# Reading a nanobody interface on a YubB ferredoxin-like domain

The target is the YubB ferredoxin-like domain-containing protein from unclassified Caudoviricetes.

Target sequence: MNTSNNTFNANTTFVNCSESDELKFITIARKHFQGVEETLEFFMENGTDLDGYEHEGKTRRELLEEGFDRHEVKEILDIMTTFESVGSFWEYGLSFDFVDADENSDGYYRFQICWGGPSSEVRIFKDGTIEAVYMDWFVGVGFNVDTWSSFNWLVQQFEETCSIDWDTKGYEELYQEAHEVCEDDEDEE

Starting nanobody, numbered straight along the chain: QVQLQESGGGLVQPGGSLRLSCAASGDNFSIERSGWYRQAPGHQRELVAVKLRGGYTYYTESVKGRFTISRDNARKMVYLQMNSLKPEDTAVYYCNALISIRTEDLILFPAYWGQGTQVTVSS

Folding the sequences together gives this model.
Amino acid sequence: MNTSNNTFNANTTFVNCSESDELKFITIARKHFQGVEETLEFFMENGTDLDGYEHEGKTRRELLEEGFDRHEVKEILDIMTTFESVGSFWEYGLSFDFVDADENSDGYYRFQICWGGPSSEVRIFKDGTIEAVYMDWFVGVGFNVDTWSSFNWLVQQFEETCSIDWDTKGYEELYQEAHEVCEDDEDEE
Amino acid sequence: QVQLQESGGGLVQPGGSLRLSCAASGDNFSIERSGWYRQAPGHQRELVAVKLRGGYTYYTESVKGRFTISRDNARKMVYLQMNSLKPEDTAVYYCNALISIRTEDLILFPAYWGQGTQVTVSS
Repeated sequence: MNTSNNTFNANTTFVNCSESDELKFITIARKHFQGVEETLEFFMENGTDLDGYEHEGKTRRELLEEGFDRHEVKEILDIMTTFESVGSFWEYGLSFDFVDADENSDGYYRFQICWGGPSSEVRIFKDGTIEAVYMDWFVGVGFNVDTWSSFNWLVQQFEETCSIDWDTKGYEELYQEAHEVCEDDEDEE
Repeated sequence: QVQLQESGGGLVQPGGSLRLSCAASGDNFSIERSGWYRQAPGHQRELVAVKLRGGYTYYTESVKGRFTISRDNARKMVYLQMNSLKPEDTAVYYCNALISIRTEDLILFPAYWGQGTQVTVSS
């Protein structure tokens, strides 16, 4: 690792990023993805739909039907704050799309996570690389997470639902009429 | 190392057009984000337009519909087409880019800035 620190040195009055500020940003990003990892691990262990999640004899569904609000349910079930608003993996995150390759970088699928303020996303590459990227307008950091079981489980969810198709992404013009690859899922609805 | 150099500034009458260019030079880099900022005398540098990787663009309200940012990745060029120019657009325009750098465990996004090009809109 070359640690020249030039990557975030502020050489103008309009880019102010000290070494201390860079380290703070990396620390915040790391904590953010530790939280993402914990969320994904919870789904891995308990399934993608938490309505049946049980703690001390109470299920999430039962508590909601009894009229508890989502904050109360989260407190009673003793689970992460994330699950105040998220009861299913398919409610977690904002979007899933493909970012085209360019001259010096490969294309990737992007799972967008929204936390308010800085942006957060997971990038999934054809060669199996997985990157977790945390960005603000003028700073950003990413982590290679392709050896983390939680992020590999995330990728598997999109593979199992036919949301990832590497064959069609290298030939976009010919496949606009042929959305059939994902339409085979109609029988499962 | 990446270097950015702007060109295309000049004097133009109100209602006129200019196209700014920003040449990015260096070896084996990918532009994660590119943009244009401007600074009028006595004011702070302000965002004008940003093009994110993945095709998204953002424009500050005062230039929407008049300015268009674009990028030619093969030539490593970023452009700002400025139409219907107003005296209020008079400023030094700076291009900026965030570049991705991969280390063993981290991806870093250093920012690079050009030296600026003057745009003057006057009757």

All structures here are computer models, and every binding outcome is an estimate computed from predicted interfaces; nothing has been measured.

## CDR1, CDR2 and the tip of CDR3

Round 1. The starting design is the current lead. What happens when F29Y in CDR1 and Y56R in CDR2 are made together?

Prediction: the pair ranks about the same, so the lead stays. Residue 29 keeps its backbone H-bond to the target's N104. Y56 had an H-bond to D97 and packed on R110; R56 instead H-bonds to S95 and Q112 and packs on R110, Q112 and W115, as the pose shifts. The new contacts may be offset by placing arginine beside the target's own R110.

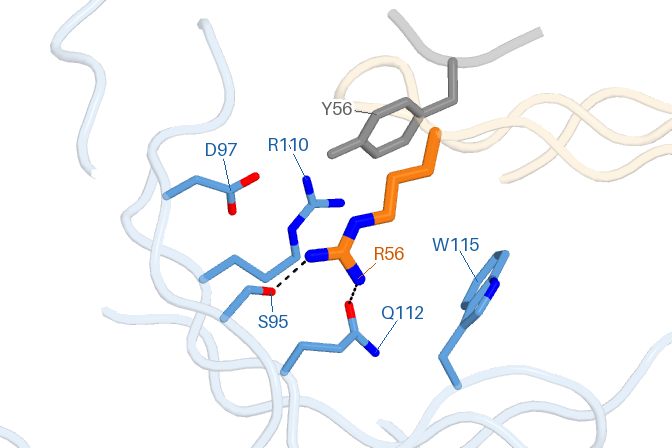
Close-up of Y56R, with the old side chain in gray, the new one in orange, and the target's S95, D97, R110, Q112 and W115 in blue. Dashes in these pictures mark polar contacts in a single prediction; some don't hold up in repeat predictions, and the text doesn't count them.

Round 2. Near the tip of CDR3, how does the mutation L106H fare?

Prediction: L106H ranks worse and is not kept. L106 packs on the target's F143. H106 reaches more residues, I26, V141 and F143, but the pose shifts and neighboring I107 loses its own packing on F143. Histidine is more polar than leucine, which probably suits this greasy patch less well.

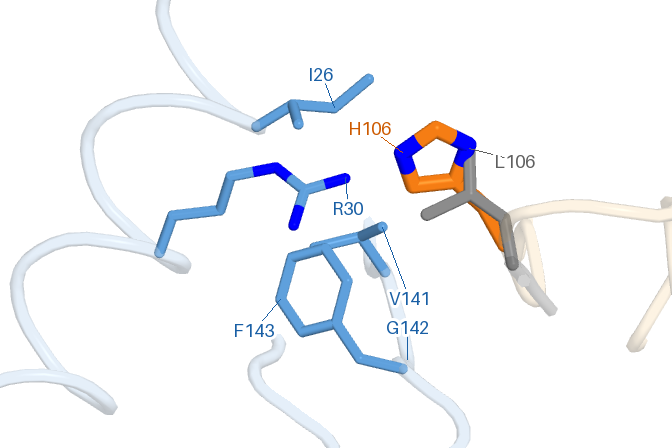
Close-up of L106H with the target's I26, R30, V141, G142 and F143.

Round 3. Two CDR3 mutations arrive together, I107P and F109R. Where does the double mutant rank?

Prediction: far worse, and the lead is unchanged. I107 packs on the target's E131, G142 and F143 and shares a backbone-to-backbone H-bond with G142, while F109 packs on V133, M135, G140 and V141. The model gives no reliable pose for the variant, so its new contacts are unknown. A charged arginine is likely a poor match for F109's mostly greasy surroundings, though the two mutations can't be separated.

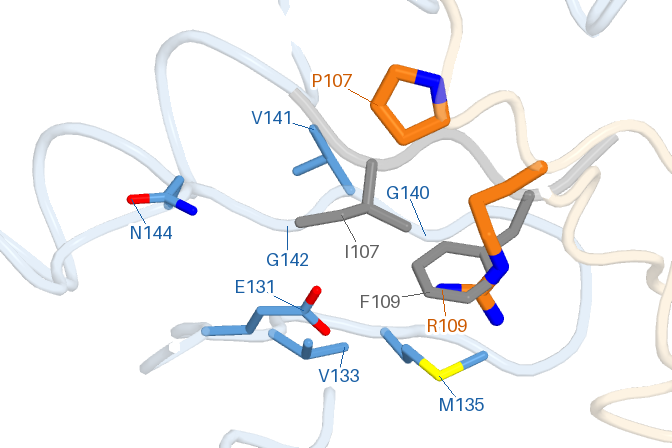
Close-up of I107P and F109R, laid onto the earlier design's pose, with the target's E131, V133, M135, G140, V141, G142 and N144.

## CDR2 and the middle of CDR3

Round 4. In CDR2, does R53S change the ranking?

Prediction: hardly at all; it ranks about the same and is not carried forward. R53 packs on the target's V99 and Y108, and its side chain H-bonds to S105 and to the backbone of D106. S53 keeps none of this, making only a backbone H-bond to the target's R110 in a shifted pose. R53 also sits near the target's R123, so relief from like charges may make up for the lost contacts.

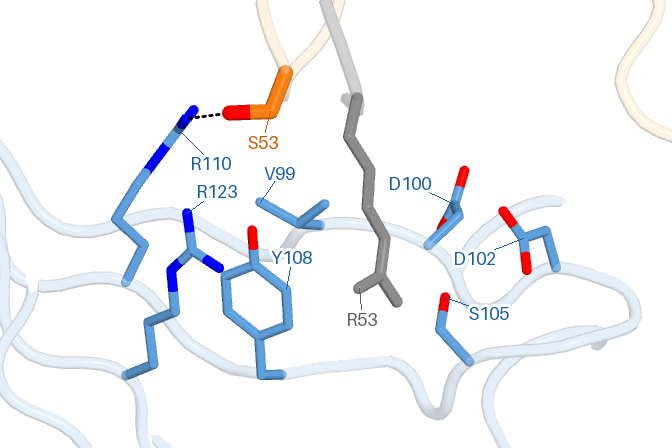
Close-up of R53S with the target's V99, D100, D102, S105, Y108, R110 and R123.

Round 5. I107L swaps one greasy CDR3 side chain for another of the same size. What does that do?

Prediction: it ranks worse, leaving the lead in place. I107 packs on the target's E131, G142 and F143, alongside its backbone pairing with G142. L107 has no trustworthy modelled pose, so what replaces those contacts can't be read. Since the two side chains differ mainly in where they branch, the site may be sensitive to shape as well as greasiness.

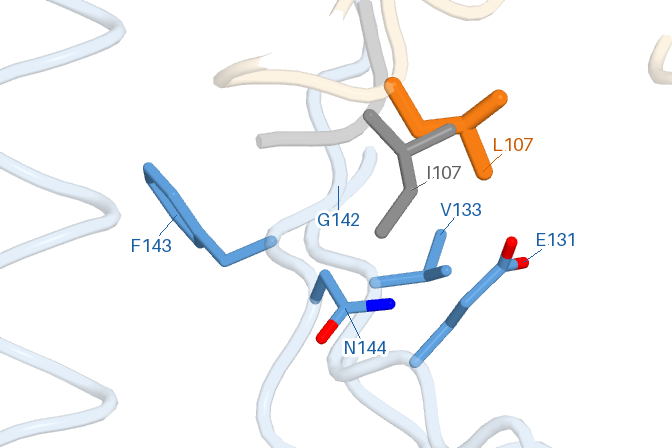
Close-up of I107L with the target's E131, V133, G142, F143 and N144.

Round 6. One residue along, what follows from L108G?

Prediction: this mutation ranks worse, and the lead keeps L108. The direct change looks small: L108 only brushes the target's G140 and V141, and G108 only brushes G140. Next door, however, I107 loses its packing on F143. Glycine is more flexible than leucine, so it may hold this stretch of the loop less firmly.

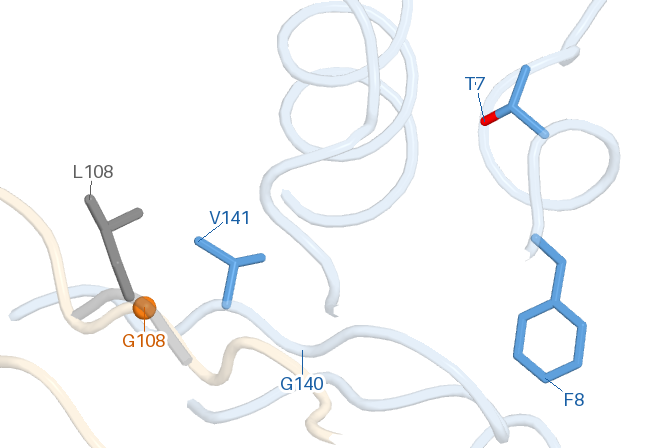
Close-up of L108G with the target's T7, F8, G140 and V141.

## The start of CDR3 and the CDR2 turn

Round 7. L98F, at the start of CDR3, is combined with L106M near its tip. Does the pair move the ranking?

Prediction: it ranks better and becomes the current lead, with both mutations carried forward. L98 only grazed the target's W137 and F138, whereas F98 packs on F138. M106 keeps L106's packing on F143 and adds I26. Elsewhere S30 gains packing on N104 and F109 loses M135. The extra greasy contact is a plausible reason, but the round doesn't show which mutation matters more.

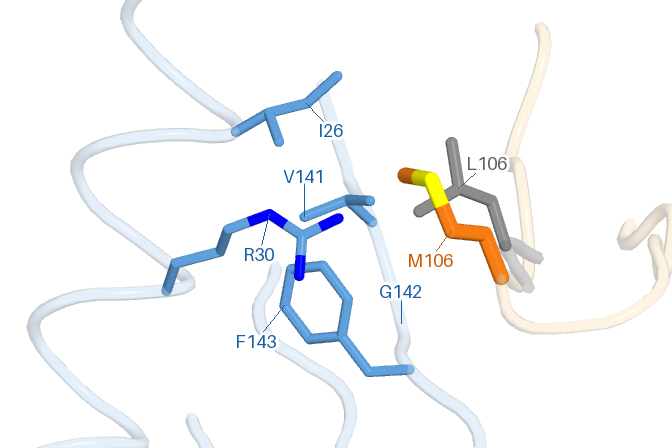
Close-up of L106M with the target's I26, R30, V141, G142 and F143.

Round 8. Onto this lead goes G54L, in the turn of CDR2. How does it rank?

Prediction: far worse, so G54 stays. G54 makes only slight contact with the target's V99 and R110, and L54 has no dependable pose. Those contacts don't account for so large a drop. One possibility is that a bulky, greasy side chain is unwelcome beside the charged R110.

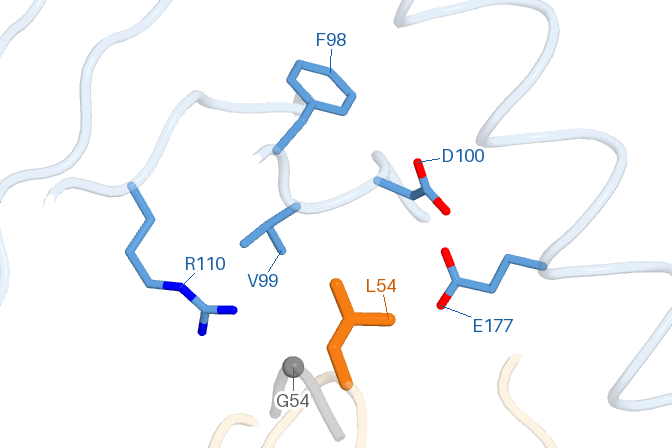
Close-up of G54L with the target's F98, V99, D100, R110 and E177.

Round 9. Also in CDR2, what does L52Y bring?

Prediction: L52Y ranks better and joins L98F and L106M in the new lead. Both L52 and Y52 pack on the target's W115, so the partner is unchanged, while nearby R53 loses its packing on Y108. Tyrosine is aromatic, as tryptophan is, and may simply be the better match for W115.

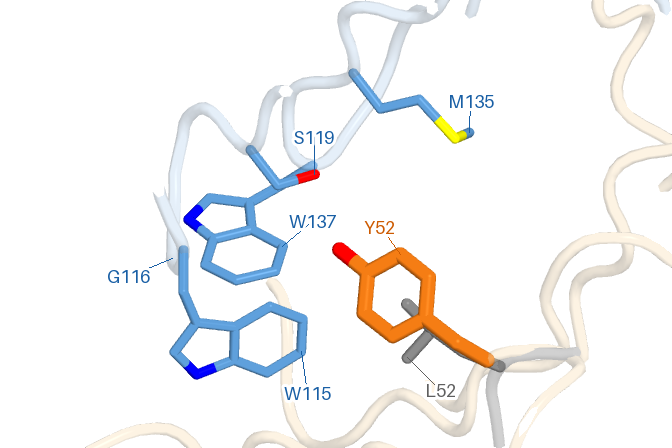
Close-up of L52Y with the target's W115, G116, S119, M135 and W137.

## From CDR1 to the end of CDR3

Round 10. F29A trims a large CDR1 side chain to a small one. With what result?

Prediction: the design ranks about the same, and the lead keeps F29. The backbone of F29 H-bonds to the target's N104; A29 merely grazes N104, and the pose shifts. F29's listed contact came from its backbone rather than its ring, which may be why losing the ring costs so little.

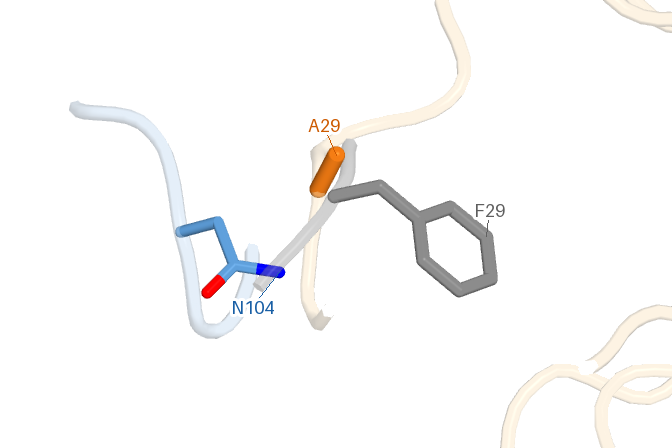
Close-up of F29A, with the old binder laid onto the new pose, and the target's N104.

Round 11. F29S is now paired with I107Y in CDR3. How does this pair fare?

Prediction: it ranks far worse and is dropped. At stake are the backbone H-bond from F29 to the target's N104, and I107's packing on E131, G142 and F143 with its backbone link to G142. No confident model shows what becomes of them. Because F29A alone changed little, suspicion falls on I107Y, whose larger side chain may not fit, but the pair leaves this unproven.

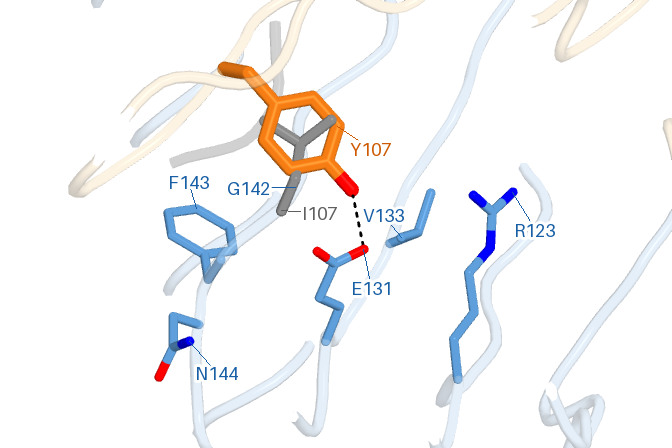
Close-up of I107Y with the target's R123, E131, V133, G142, F143 and N144.

Round 12. At the end of CDR3, what does Y112D do?

Prediction: it ranks far worse, and Y112 remains. In the current lead Y112 has no steady contact with the target, and D112 comes without a reliable pose, so the contacts don't explain the fall. The aromatic ring may instead help the binder hold its own loop in shape.

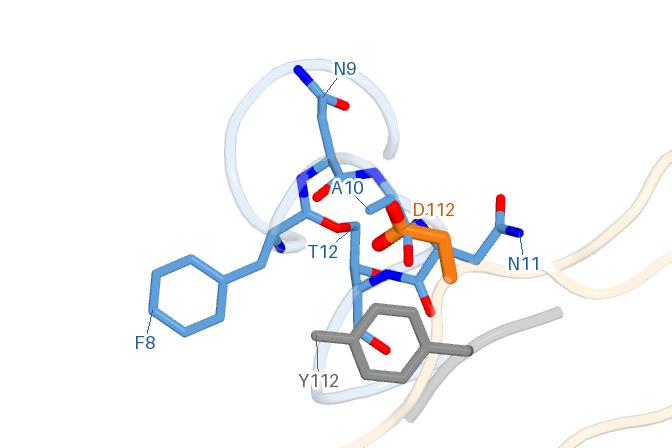
Close-up of Y112D, laid onto the earlier design's pose, with the target's F8, N9, A10, N11 and T12.

Round 13. Y58W replaces one aromatic CDR2 residue with a larger one. Where does it rank?

Prediction: worse, so the lead is unchanged. Y58 packs on the target's W137, but W58 finds no steady partner. V50 also loses W137, Y37 loses an H-bond to that residue's backbone, and S30 loses its packing on N104; R53 regains Y108. Tryptophan's extra bulk may be too much for the space beside W137.

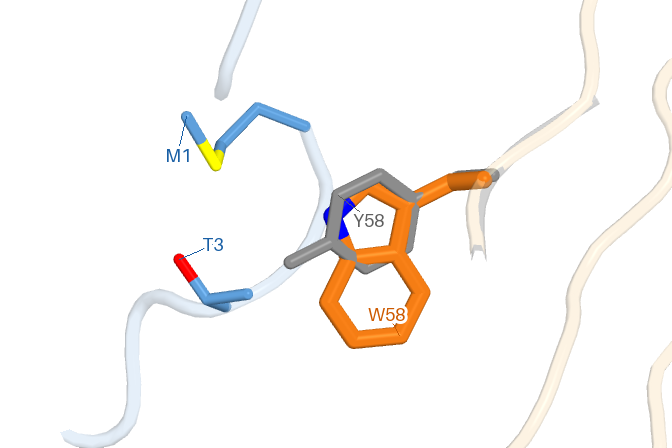
Close-up of Y58W, with the old binder laid onto the new pose, and the target's M1 and T3.

## Both ends of CDR3, CDR1 and CDR2

Round 14. Two CDR3 mutations, I99V and P110R, are made together. What is the outcome?

Prediction: the pair ranks better, so both enter the lead beside L98F, L106M and L52Y. Residue 99 of the binder has no steady target contact before or after. P110 had none either, but R110 forms a salt bridge with the target's E22. As the pose shifts, R71 gains a salt bridge with D102 and R53 packs on Y108, near R123; F29 and S30 give up contacts with N104, and S30 its H-bond to D102. The new opposite-charge pairs are a likely reason, though I99V is not tested separately.

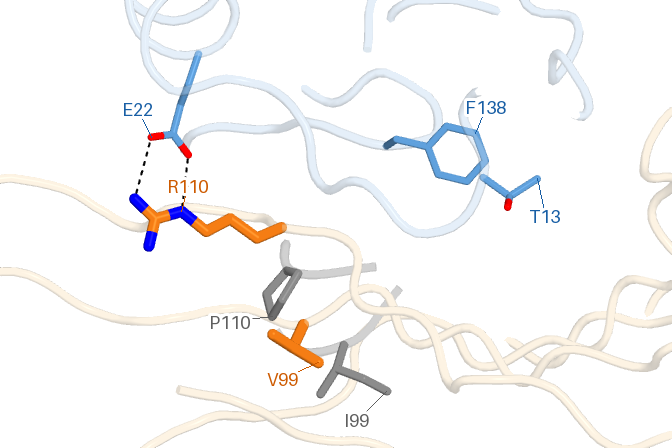
Close-up of I99V and P110R with the target's T13, E22 and F138.

Round 15. What if E32Q in CDR1 is joined by G54D in CDR2?

Prediction: the ranking stays about the same, and neither mutation is kept. E32 has a salt bridge with the target's R123 and packs on M135; Q32 keeps the packing but has only an H-bond to R123. D54 packs on the target's V99 and gains a salt bridge with its R110. S30 and R53 pick up H-bonds, while R71 loses D102 and M106 loses F143. One charge pair may be standing in for another.

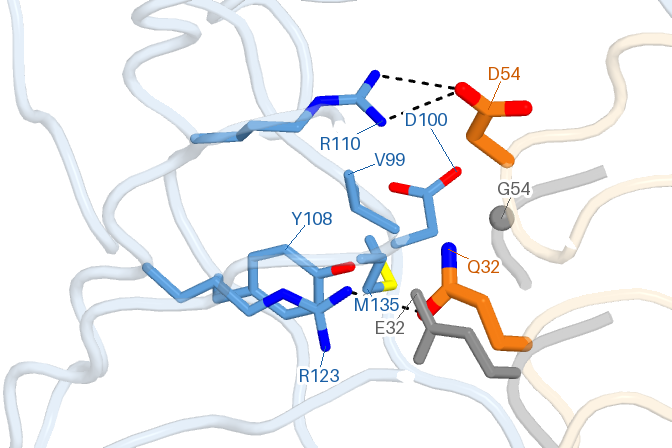
Close-up of E32Q and G54D with the target's V99, D100, Y108, R110, R123 and M135.

Round 16. S30D and E32R both alter charge in CDR1. How do they rank together?

Prediction: far worse, and the lead stays as it is. Residue 30 just grazes the target's N104 either way. At position 32, a salt bridge with R123 and packing on M135 give way to an arginine facing R123. R53 gains a salt bridge with D102 and N73 an H-bond to E103, but R71 loses D102. Repulsion between like charges at R123 is the likely problem, though S30D can't be cleared.

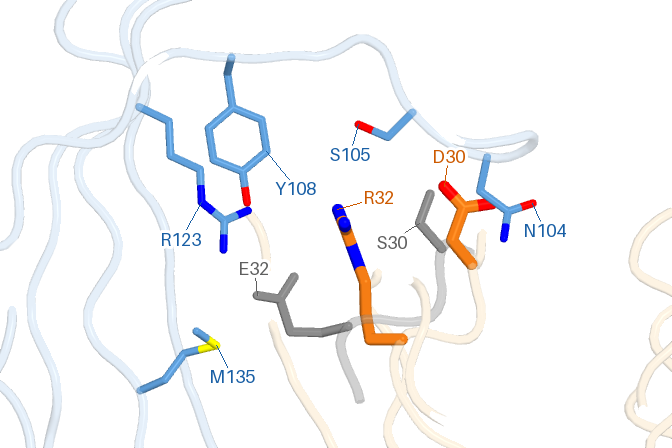
Close-up of S30D and E32R with the target's N104, S105, Y108, R123 and M135.

Round 17. In the middle of CDR3, what do I107P and L108A do together?

Prediction: they rank far worse and go no further. I107 packs on the target's E131 and G142 and pairs with G142 through the backbone; P107 only brushes N11 and E131. L108's light touches on E22, I26, G140 and V141 shrink to one on T13. The pose shifts, and although S30 and R33 gain H-bonds, R71 loses D102 and F98 loses W137. Proline's rigid backbone probably suits this paired stretch poorly.

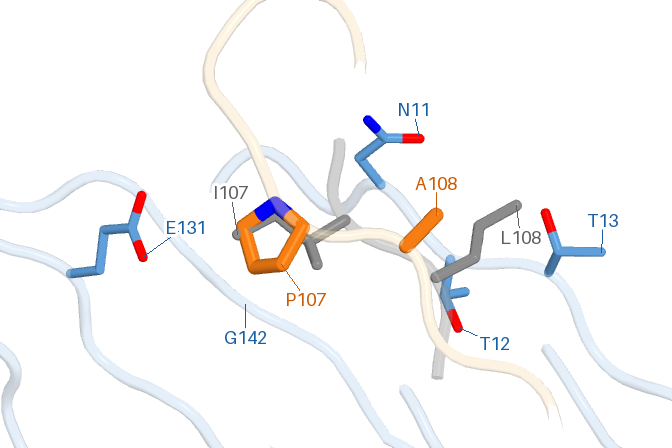
Close-up of I107P and L108A, with the old binder laid onto the new pose, and the target's N11, T12, T13, E131 and G142.

Round 18. R33M in CDR1 comes with Y112S in CDR3. What becomes of the design?

Prediction: it ranks far worse, and the lead is retained. R33 packs on the target's W137 and its side chain H-bonds to that residue's backbone, while Y112 now packs on N16. The variant has no confident pose to compare. Methionine can't replace arginine's H-bond, which may matter, but Y112S could be just as much to blame.

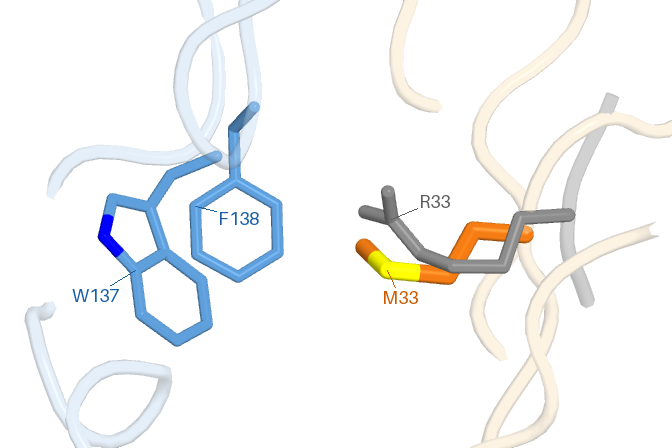
Close-up of R33M with the target's W137 and F138.

## The whole interface

The overall best is the lead from round 14, carrying L52Y, L98F, I99V, L106M and P110R. It is predicted to rank far better than the starting design.

Final nanobody: QVQLQESGGGLVQPGGSLRLSCAASGDNFSIERSGWYRQAPGHQRELVAVKYRGGYTYYTESVKGRFTISRDNARKMVYLQMNSLKPEDTAVYYCNAFVSIRTEDMILFRAYWGQGTQVTVSS

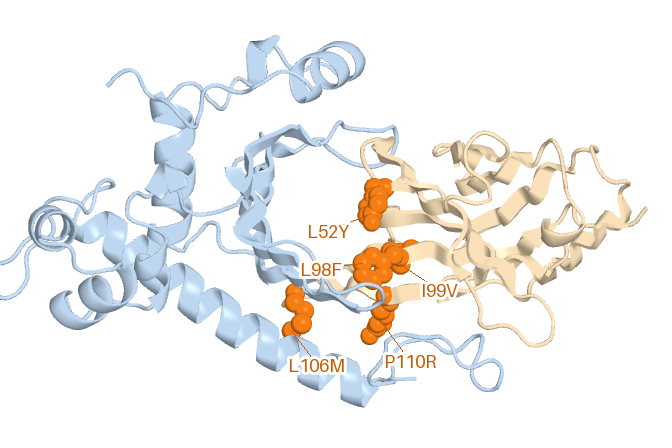
The whole final complex, with the target in pale blue, the binder in pale orange, and the side chains that differ from the start as orange spheres.

## What this target wants from a binder

The predictions favor a greasy CDR3 laid along the target's strands. Position 107 wants isoleucine: leucine alone ranks worse, and proline and tyrosine appear only in pairs that fall far. Position 106 suits leucine or methionine better than histidine. F109 fills a mostly greasy patch, but its only replacement, arginine, came with I107P.

Near the target's W115, W137 and F138, aromatic side chains look useful. Tyrosine at 52 is favored on its own evidence, phenylalanine at 98 only as part of a pair. Tyrosine at 58 is preferred to tryptophan.

Charge should be matched. E32 faces the target's R123; glutamine there held level alongside G54D, while arginine fell far alongside S30D. R110 of the binder answers E22, and R102 pairs with E131, though position 102 was never varied.

Positions 29, 53 and 56 look forgiving in the changes tried. The predictions advise against leucine at 54, and against losing the tyrosine at 112, where aspartate alone is enough for a large drop.